# Substitution by substitution: a nanobody against a DUF5071 protein

The starting design is a 124-residue nanobody, set against a helical surface of a DUF5071 domain-containing protein from Paenibacillus anaericanus. All structures and binding effects described here come from computation, and none has been measured.

Target sequence: MKKIVGIRDLIPRDKHDFGRVEQLKNQPLENLRLILSELLKWLQDGNWPISKPIEDILIDFKHELLPYIIEILESEDVAWKYFVLNGLARKLSNDLLK

Starting nanobody: QVQLQESGGGLVQAGGSLKLSCTASGLDGGFFVMGWFRQIARKKREFVASIVVQYGKTNYLDSVKGRFIISRDDAKNTLYLQMNSLKPEDTAVYYCAALSIDEDDDHFDLTIYWGQGTQVTVSS

This is the structural model for those sequences.
């Protein structure tokens, strides 16, 4: 019954950890949901090499992202707000309004 | 102009229930997401619950899951929060929030609208 510990081992270690990102792509959303807040932190700088691949994984959560996006937009992290607004949030709103 | 008007706050004993309401007006096309946040004194405003307007999907803060129910009446453009099994820890100012899309030409922005807040006090 140590399901949370297993998925937490897949949280990327640094901005170049493409190995863990590839493993994340193979996880069901149910498992990724347990570390969603941690994965969103990799969007703090859109110039980080793994930021875009992680964004692509996260968009599949669709409307479940919205409470997290609201929290980021209300934060004091100006860069995080900028990259999330122009990336994840814009993509999500476009998908939901089609 | 966009206005969010909350009501339904008050004083209630632990174990009791309250139902908050939030009526939205002033935006053509409606809101993308509506939700409730709360602010406990000297702490950051925290997310409580949200609903995606078009699809009705809901999310909840873990500590209120199973006790609070968010809902929306499309005809009245009114958001509700049914709060059951209230605890003193739920004492806070509760804010209605709405997200709308502000997209014109090539500009994209999400705007967050806040209500004035309604006080909920849960006594032991």
């Amino acid at each position: 019954m140590k399901k949370i510990v297993g998925i937490r081992d897949l949280i990327p270690r640094d901005k170049h950890d493409f190995g863990r990102v590839e493993q994340l792509k193979n996880q069901p959303l149910e498992n990724l949901r347990l570390i969603l807040s941690e994965l969103l932190k990799w969007l703090q700088d859109g110039n980080w090499p793994i930021s875009k691949p992680i964004e692509d994984i996260l968009i599949d959560f669709k409307h479940e992202l919205l409470p997290y996006i609201i929290e980021i937009l209300e934060s004091e992290d100006v860069a995080w707000k900028y990259f999330v607004l122009n990336g994840l949030a814009r993509k999500l709103s476009n998908d939901l309004l089609k | 102009q966009v206005q969010l008007q909350e009501s339904g706050g008050g004083l209630v004993q632990a174990g009791g229930s309250l139902k908050l309401s939030c009526t939205a007006s002033g935006l053509d096309g409606g809101f993308f997401v509506m939700g409730w946040f709360r602010q406990i004194a000297r702490k950051k405003r925290e997310f409580v619950a949200s609903i995606v307007v078009q699809y009705g999907k809901t999310n909840y803060l873990d500590s209120v899951k199973g006790r609070f129910i968010i809902s929306r009446d499309d005809a009245k453009n009114t958001l509700y929060l049914q709060m059951n099994s209230l605890k003193p820890e739920d004492t806070a100012v509760y804010y209605c929030a709405a997200l709308s899309i502000d997209e014109d030409d090539d500009h994209f922005d999400l705007t967050i609208y806040w209500g004035q807040g309604t006080q909920v006090t849960v006594s032991s």

Numbering runs sequentially along each chain, without an antibody numbering scheme.

The nanobody's CDR3 loop covers much of the site. Its F108 rests against target L85, A89, R90 and S93, and its E103 forms a salt bridge with target R90. Nearby, binder L99 meets target I70, L110 meets L73, and I112 meets L73 and E74.

From CDR1, F32 lies on target S93 and L96, and V33 on L66. From CDR2, Y55 leans on target L96 and hydrogen bonds to its backbone. The framework joins in too, with F37 on target I70, F47 on P67, and W114 hydrogen bonded to E74.

Each variant is built from, and compared with, the best design so far, called the reference.

## 1. What do Y55W and D109T do together?

Prediction: The pair is expected to weaken binding, and the starting design remains the reference.

Y55 in CDR2 holds target L96 through packing and a backbone hydrogen bond, while D109 in CDR3 only grazes target L85. The variant enlarges the first side chain and removes the charge from the second. It cannot be placed on the target with confidence, so there are no new contacts to read, and neither substitution can be singled out.

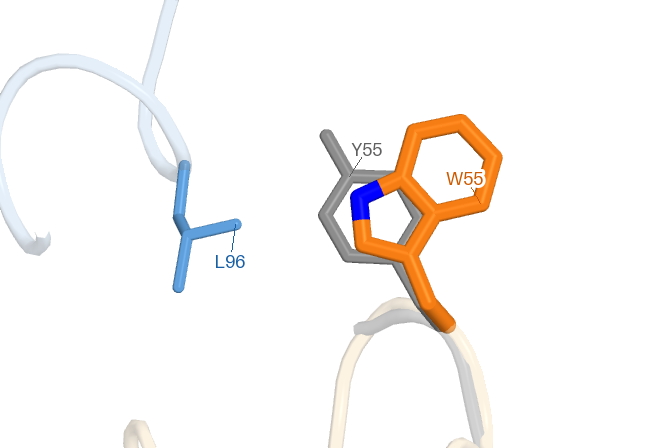
Y55W near target L96, with the variant laid onto the earlier pose, the old side chain in gray, the new one in orange and target residues in blue. These views use one predicted model apiece and draw its polar contacts as dashes; the text follows the consensus of the predictions, so the two can differ.

## 2. How does L99F affect binding?

Prediction: Predicted affinity falls, so the leucine stays.

L99 in CDR3 sits against target I70. Phenylalanine is also hydrophobic, but its ring is larger and more rigid, and the variant has no reliable pose. Space here may be too tight for a ring.

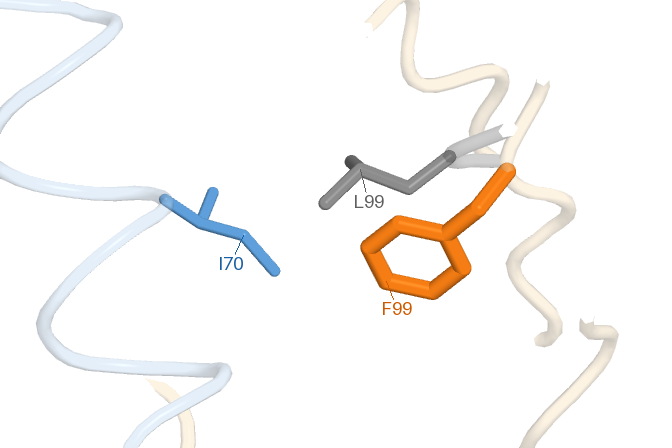
L99F beside target I70.

## 3. What happens with I112V?

Prediction: The substitution is predicted to be helpful, and this variant becomes the reference.

Valine is one carbon smaller than isoleucine. With it, this CDR3 position moves its contact from target L73 and E74 to I70, a wholly nonpolar partner. The backbone of binder T58 also gains a hydrogen bond to target H63. The shorter side chain may let the nanobody settle more comfortably on the helix.

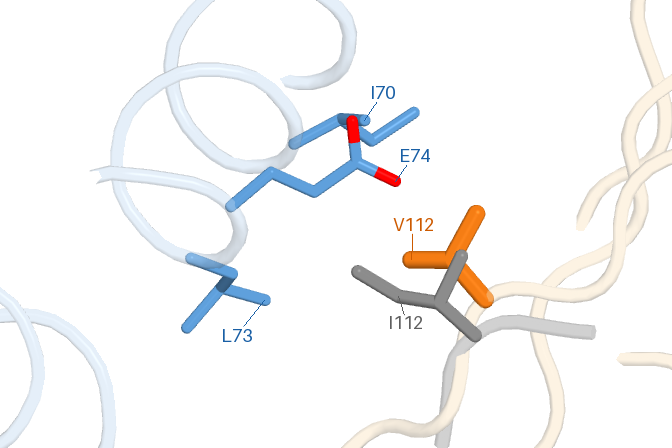
I112V with target I70, L73 and E74.

## 4. What comes of V52L?

Prediction: Modelled binding is essentially unchanged, and the substitution is not kept.

V52 in CDR2 contacts target L96, and leucine does the same. The extra carbon seems to fit without finding a new partner.

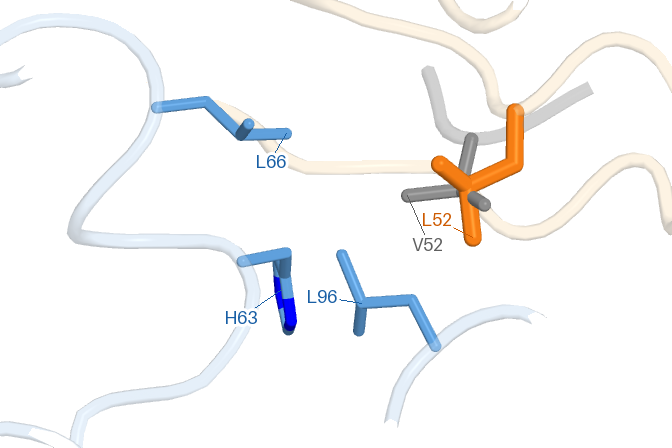
V52L with target H63, L66 and L96.

## 5. What does I101F do?

Prediction: It is predicted to be harmless but no real help, so the reference stands.

I101 in CDR3 only brushes target S93 and L97, whereas phenylalanine packs against S93. The pose shifts, bringing framework F37 onto target L66 and P67, and F47 onto H63. In exchange, binder F32 leaves target L96, V33 leaves L66, and T58 loses its hydrogen bond to H63. The gains and losses appear to cancel.

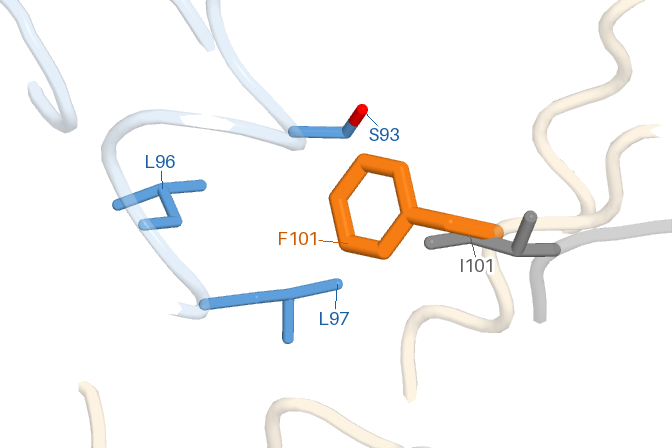
I101F with target S93, L96 and L97.

## 6. How does F32V fare?

Prediction: F32V is predicted to strengthen binding and is carried into a new reference.

In the outgoing reference, this CDR1 ring spans target S93, L96 and L97. Valine keeps only L97, but other binder residues move in. V52 reaches target L97, I101 meets K98, and E103 forms a salt bridge with K98, the last residue of the target sequence shown. The ring may have been keeping the neighboring loops away from the end of this helix. A side chain can touch less while the design as a whole gains.

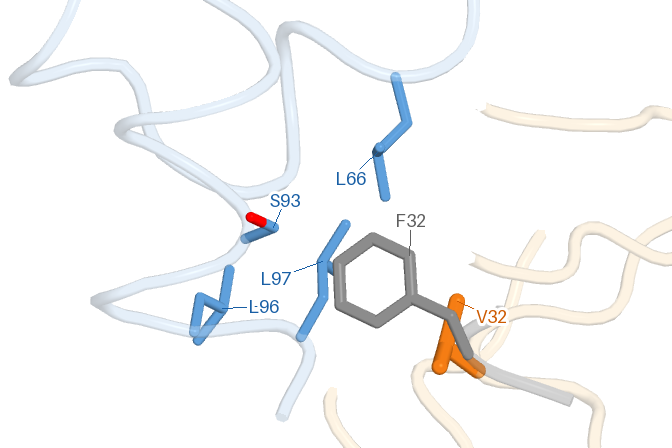
F32V with target L66, S93, L96 and L97.

## 7. What follows from K57F, E103G, F108I and L110Y?

Prediction: Together they are predicted to impair binding severely, and none is kept.

All four positions have partners in the reference. Binder K57 lies on target H63, E103 pairs with K98, F108 covers L85, A89, R90 and S93, and L110 meets L73 and L85. The variant removes two charges, shrinks the ring at 108 to a branched chain, and puts a bulky, polar-tipped ring against two leucines. No trustworthy pose emerges, and the damage cannot be apportioned.

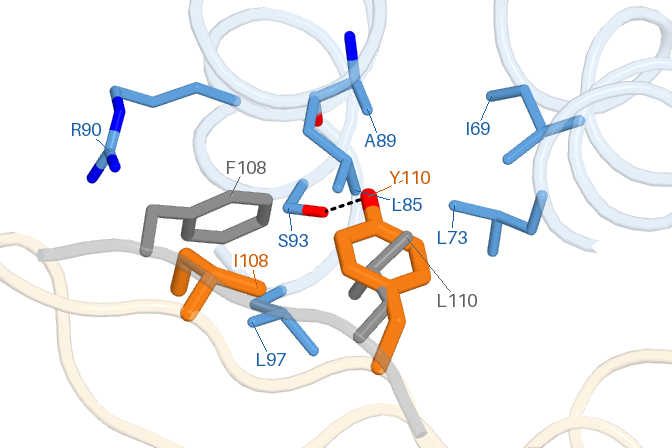
L110Y and F108I with target I69, L73, L85, A89, R90, S93 and L97.

## 8. What does Y55W do alone?

Prediction: Predicted affinity holds about level, and the reference keeps its tyrosine.

Binder Y55 now packs on target L96 and hydrogen bonds to the backbone of K98. Tryptophan moves the packing to K98 and bonds to the backbones of both residues. Either aromatic seems to serve. This does not prove that D109T caused the loss in variant 1, because the reference has since changed.

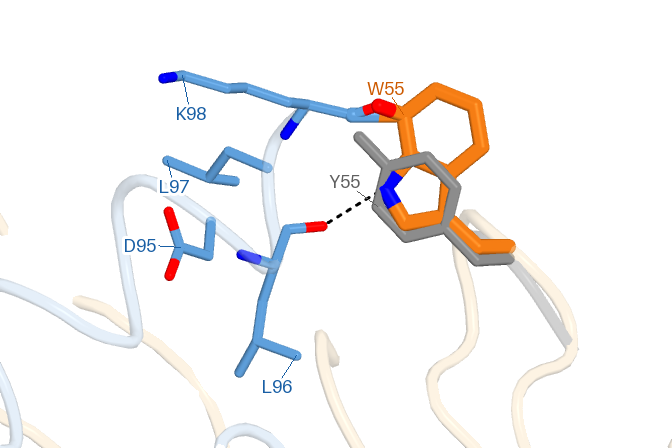
Y55W with target D95, L96, L97 and K98.

## 9. What is the effect of V32I?

Prediction: The substitution is predicted to be harmful, so valine remains.

Binder V32 sits against target L97. Isoleucine, though larger, makes only glancing contact with S93 and L97, and binder I101 loses its packing on target K98. Since valine also outperforms phenylalanine here, this position appears to favor a small side chain.

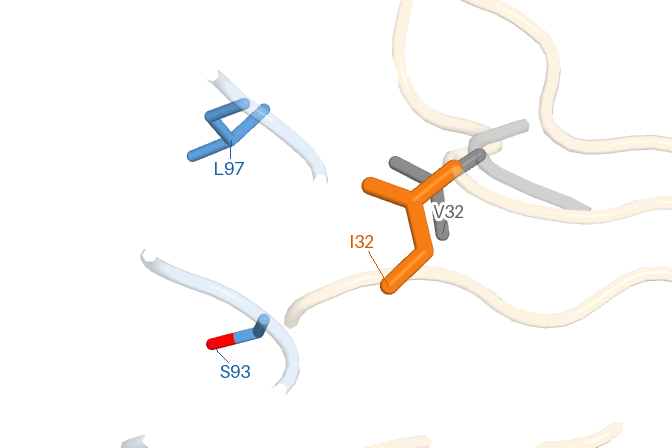
V32I with target S93 and L97.

## 10. How does the design respond to F108W?

Prediction: Predicted affinity falls sharply, and the variant is set aside.

Tryptophan keeps the contacts with target L85, A89 and R90 but gives up S93. Farther away, target K98 loses its hydrogen bond from binder Y55, its packing with I101 and its salt bridge with E103. The larger ring probably sits differently on the helix and disturbs the loops around its end.

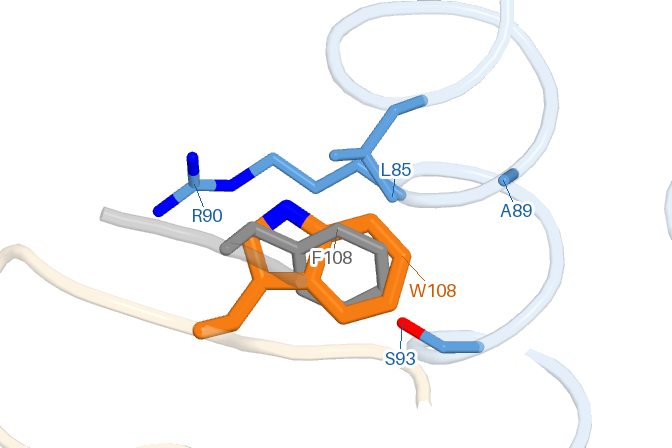
F108W with target L85, A89, R90 and S93.

## 11. What about F108E?

Prediction: F108E is predicted to weaken binding greatly, leaving the reference as it is.

Glutamate could in principle pair with target R90, but the variant finds no convincing pose. Binder F108 also covers nonpolar L85 and A89 on the target, where a charge is a poor replacement for a ring. Taken with the tryptophan result, this suggests that both size and hydrophobicity matter.

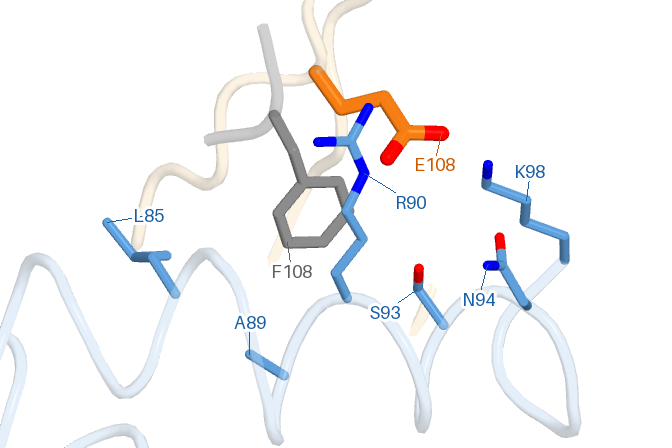
F108E, with the variant laid onto the earlier pose, near target L85, A89, R90, S93, N94 and K98.

## 12. What do L99P, E103D, D109E and L110K add up to?

Prediction: The set is predicted to be very harmful and is dropped.

In the reference, binder L99 and D109 lightly touch the target, E103 pairs with target K98, and L110 lies on L73 and L85. The variant adopts a different pose. Its P99 meets target N86, E109 and K110 merely skim K52 and N47, and D103 has no stable partner. A proline constraining CDR3 and a charge in place of a packed leucine are both plausible causes, but neither is tested alone.

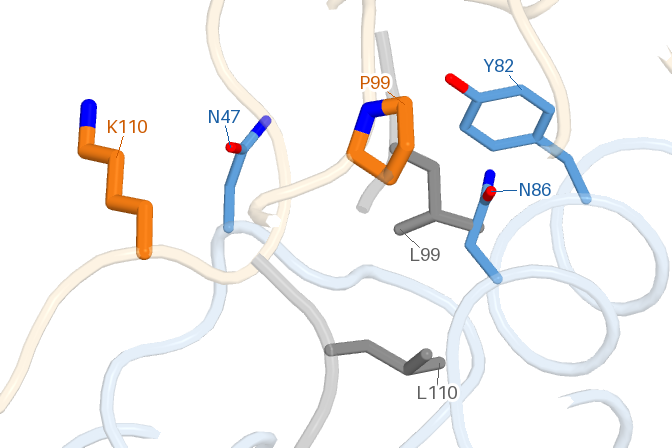
L110K and L99P, with the old binder laid onto the new pose, near target N47, Y82 and N86.

## 13. How do V52L, Q54E, Y55K and V112T fare?

Prediction: Predicted affinity drops steeply, and all four are discarded.

Binder position 52 moves from target L97 to L96, and position 54 remains only loosely in touch. K55 packs on target K98 and bonds to the backbone of D95, but the tyrosine's packing on L96 is gone. T112, similar in shape to valine but polar, hardly reaches target I70. Binder I101 and E103 also let go of target K98. Lost hydrophobic packing may explain the result, though the four effects cannot be separated.

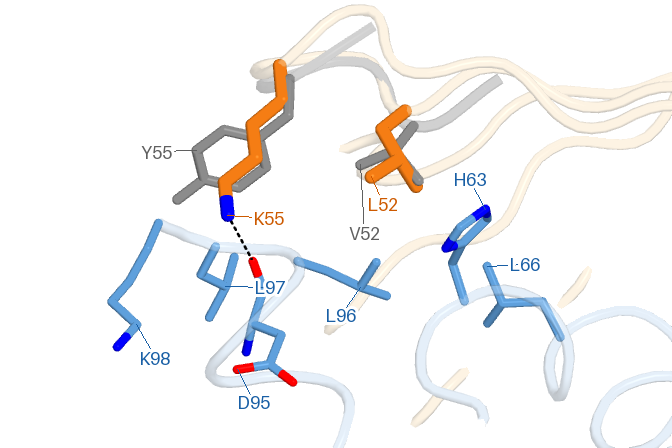
V52L and Y55K with target H63, L66, D95, L96, L97 and K98.

## 14. What happens with Q54K and L110M?

Prediction: The pair is predicted to improve binding, and both enter the reference.

Q54 in CDR2 only grazes target K98, while lysine packs along it and hydrogen bonds to its backbone. Two lysines might seem a poor match, but their long carbon chains can lie together, and backbone oxygens can accept the hydrogen bond. In CDR3, flexible M110 keeps target L73 and L85 and adds A89. Either substitution, or both, could supply the gain.

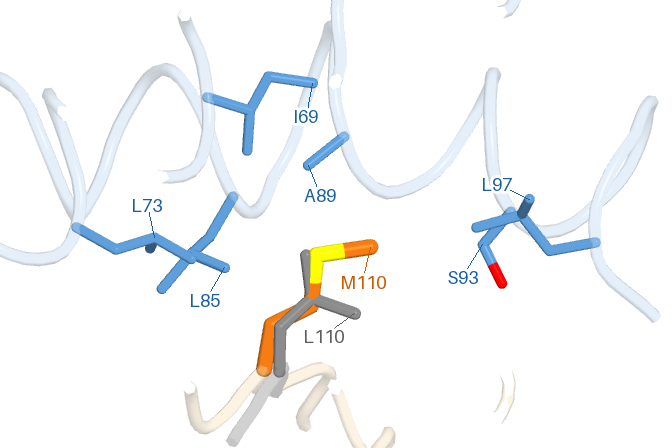
L110M with target I69, L73, L85, A89, S93 and L97.

## 15. What comes of K57A, L99I, I101F and D109T?

Prediction: Predicted affinity rises, and the variant takes over as the reference.

Binder I99 and F101 turn light touches into packing on target L66 and S93, respectively. A57 retreats from target H63, and T109 makes no lasting contact. Elsewhere, binder V32 gains target L96, and V52 gains H63 and L96. Binder V33 and V52 leave target L97, and E103 loses its salt bridge to K98.

Closer hydrophobic packing may outweigh these losses. The credit belongs to the group, since I101F alone made little difference in an earlier reference.

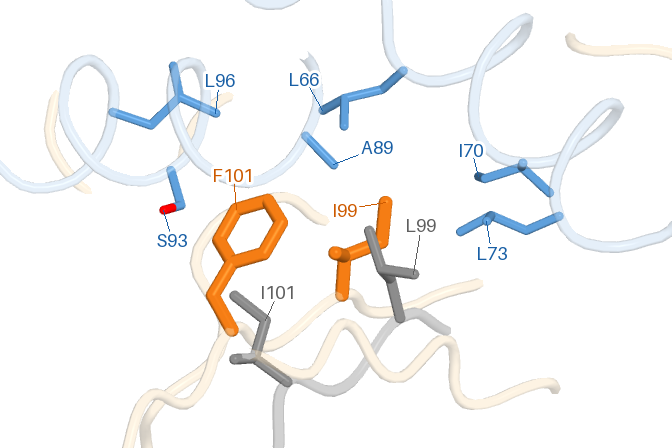
I101F and L99I with target L66, I70, L73, A89, S93 and L96.

## 16. What does V33K do?

Prediction: It is predicted to impair binding heavily, so the reference is retained.

V33 in CDR1 rests on target L66. With lysine there, the complex has no dependable pose. A long, charged side chain probably cannot be accommodated against this nonpolar patch.

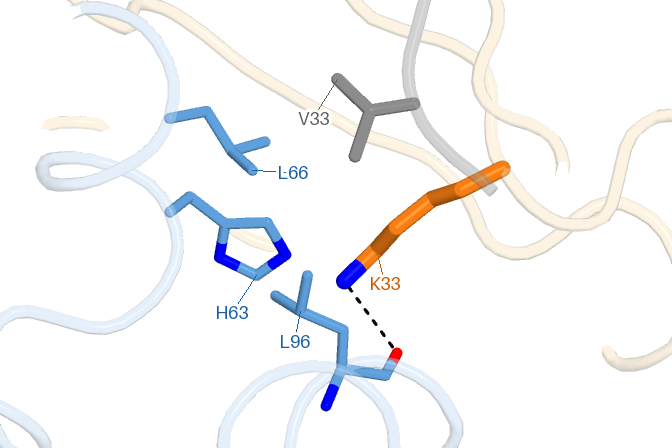
V33K with target H63, L66 and L96.

## The best design

Variant 15 is the best overall, with a confidently modelled interface and far better predicted binding than the start. It carries F32V, Q54K, K57A, L99I, I101F, D109T, L110M and I112V.

Final nanobody: QVQLQESGGGLVQAGGSLKLSCTASGLDGGFVVMGWFRQIARKKREFVASIVVKYGATNYLDSVKGRFIISRDDAKNTLYLQMNSLKPEDTAVYYCAAISFDEDDDHFTMTVYWGQGTQVTVSS

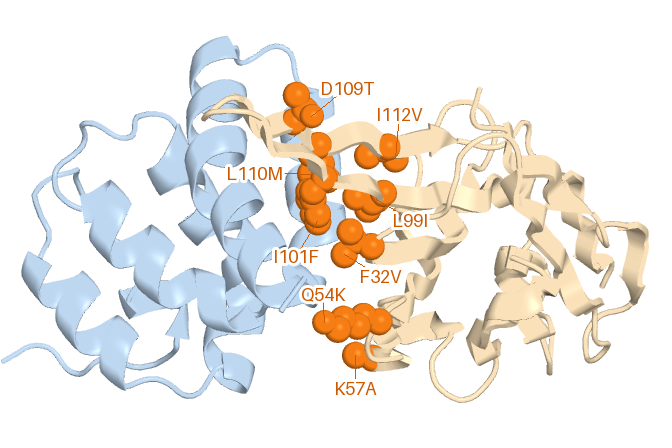
The final complex, with the target in pale blue, the binder in pale orange and side chains that differ from the start as orange spheres.

## What this target wants

The predictions favor a close hydrophobic fit along the target helix running from H63 to E74. In the final model, binder V33 and I99 cover target L66, F47 covers P67, F37 and V112 cover I70, and M110 covers I69 and L73. Valine is preferred to isoleucine at 112, and aliphatic side chains look safer than a ring at 99.

Across target L85, A89, R90 and S93, the favored partner is phenylalanine at binder position 108. Target L96 to K98 is best served by a small valine at 32, valine or leucine at 52, and an aromatic hydrogen bond donor at 55. Lysine at 54 also fits, although its benefit is not isolated and the target chain may continue past K98 in the full protein.

Salt bridges accompany this packing, joining binder K44 to target E71, R45 to E74, and E103 to R90. The predictions argue against charges at binder positions 33 and 108, and against extra bulk at 32, 99 and 108. They favor side chains sized to the space available, which leave neighboring loops free to reach the target.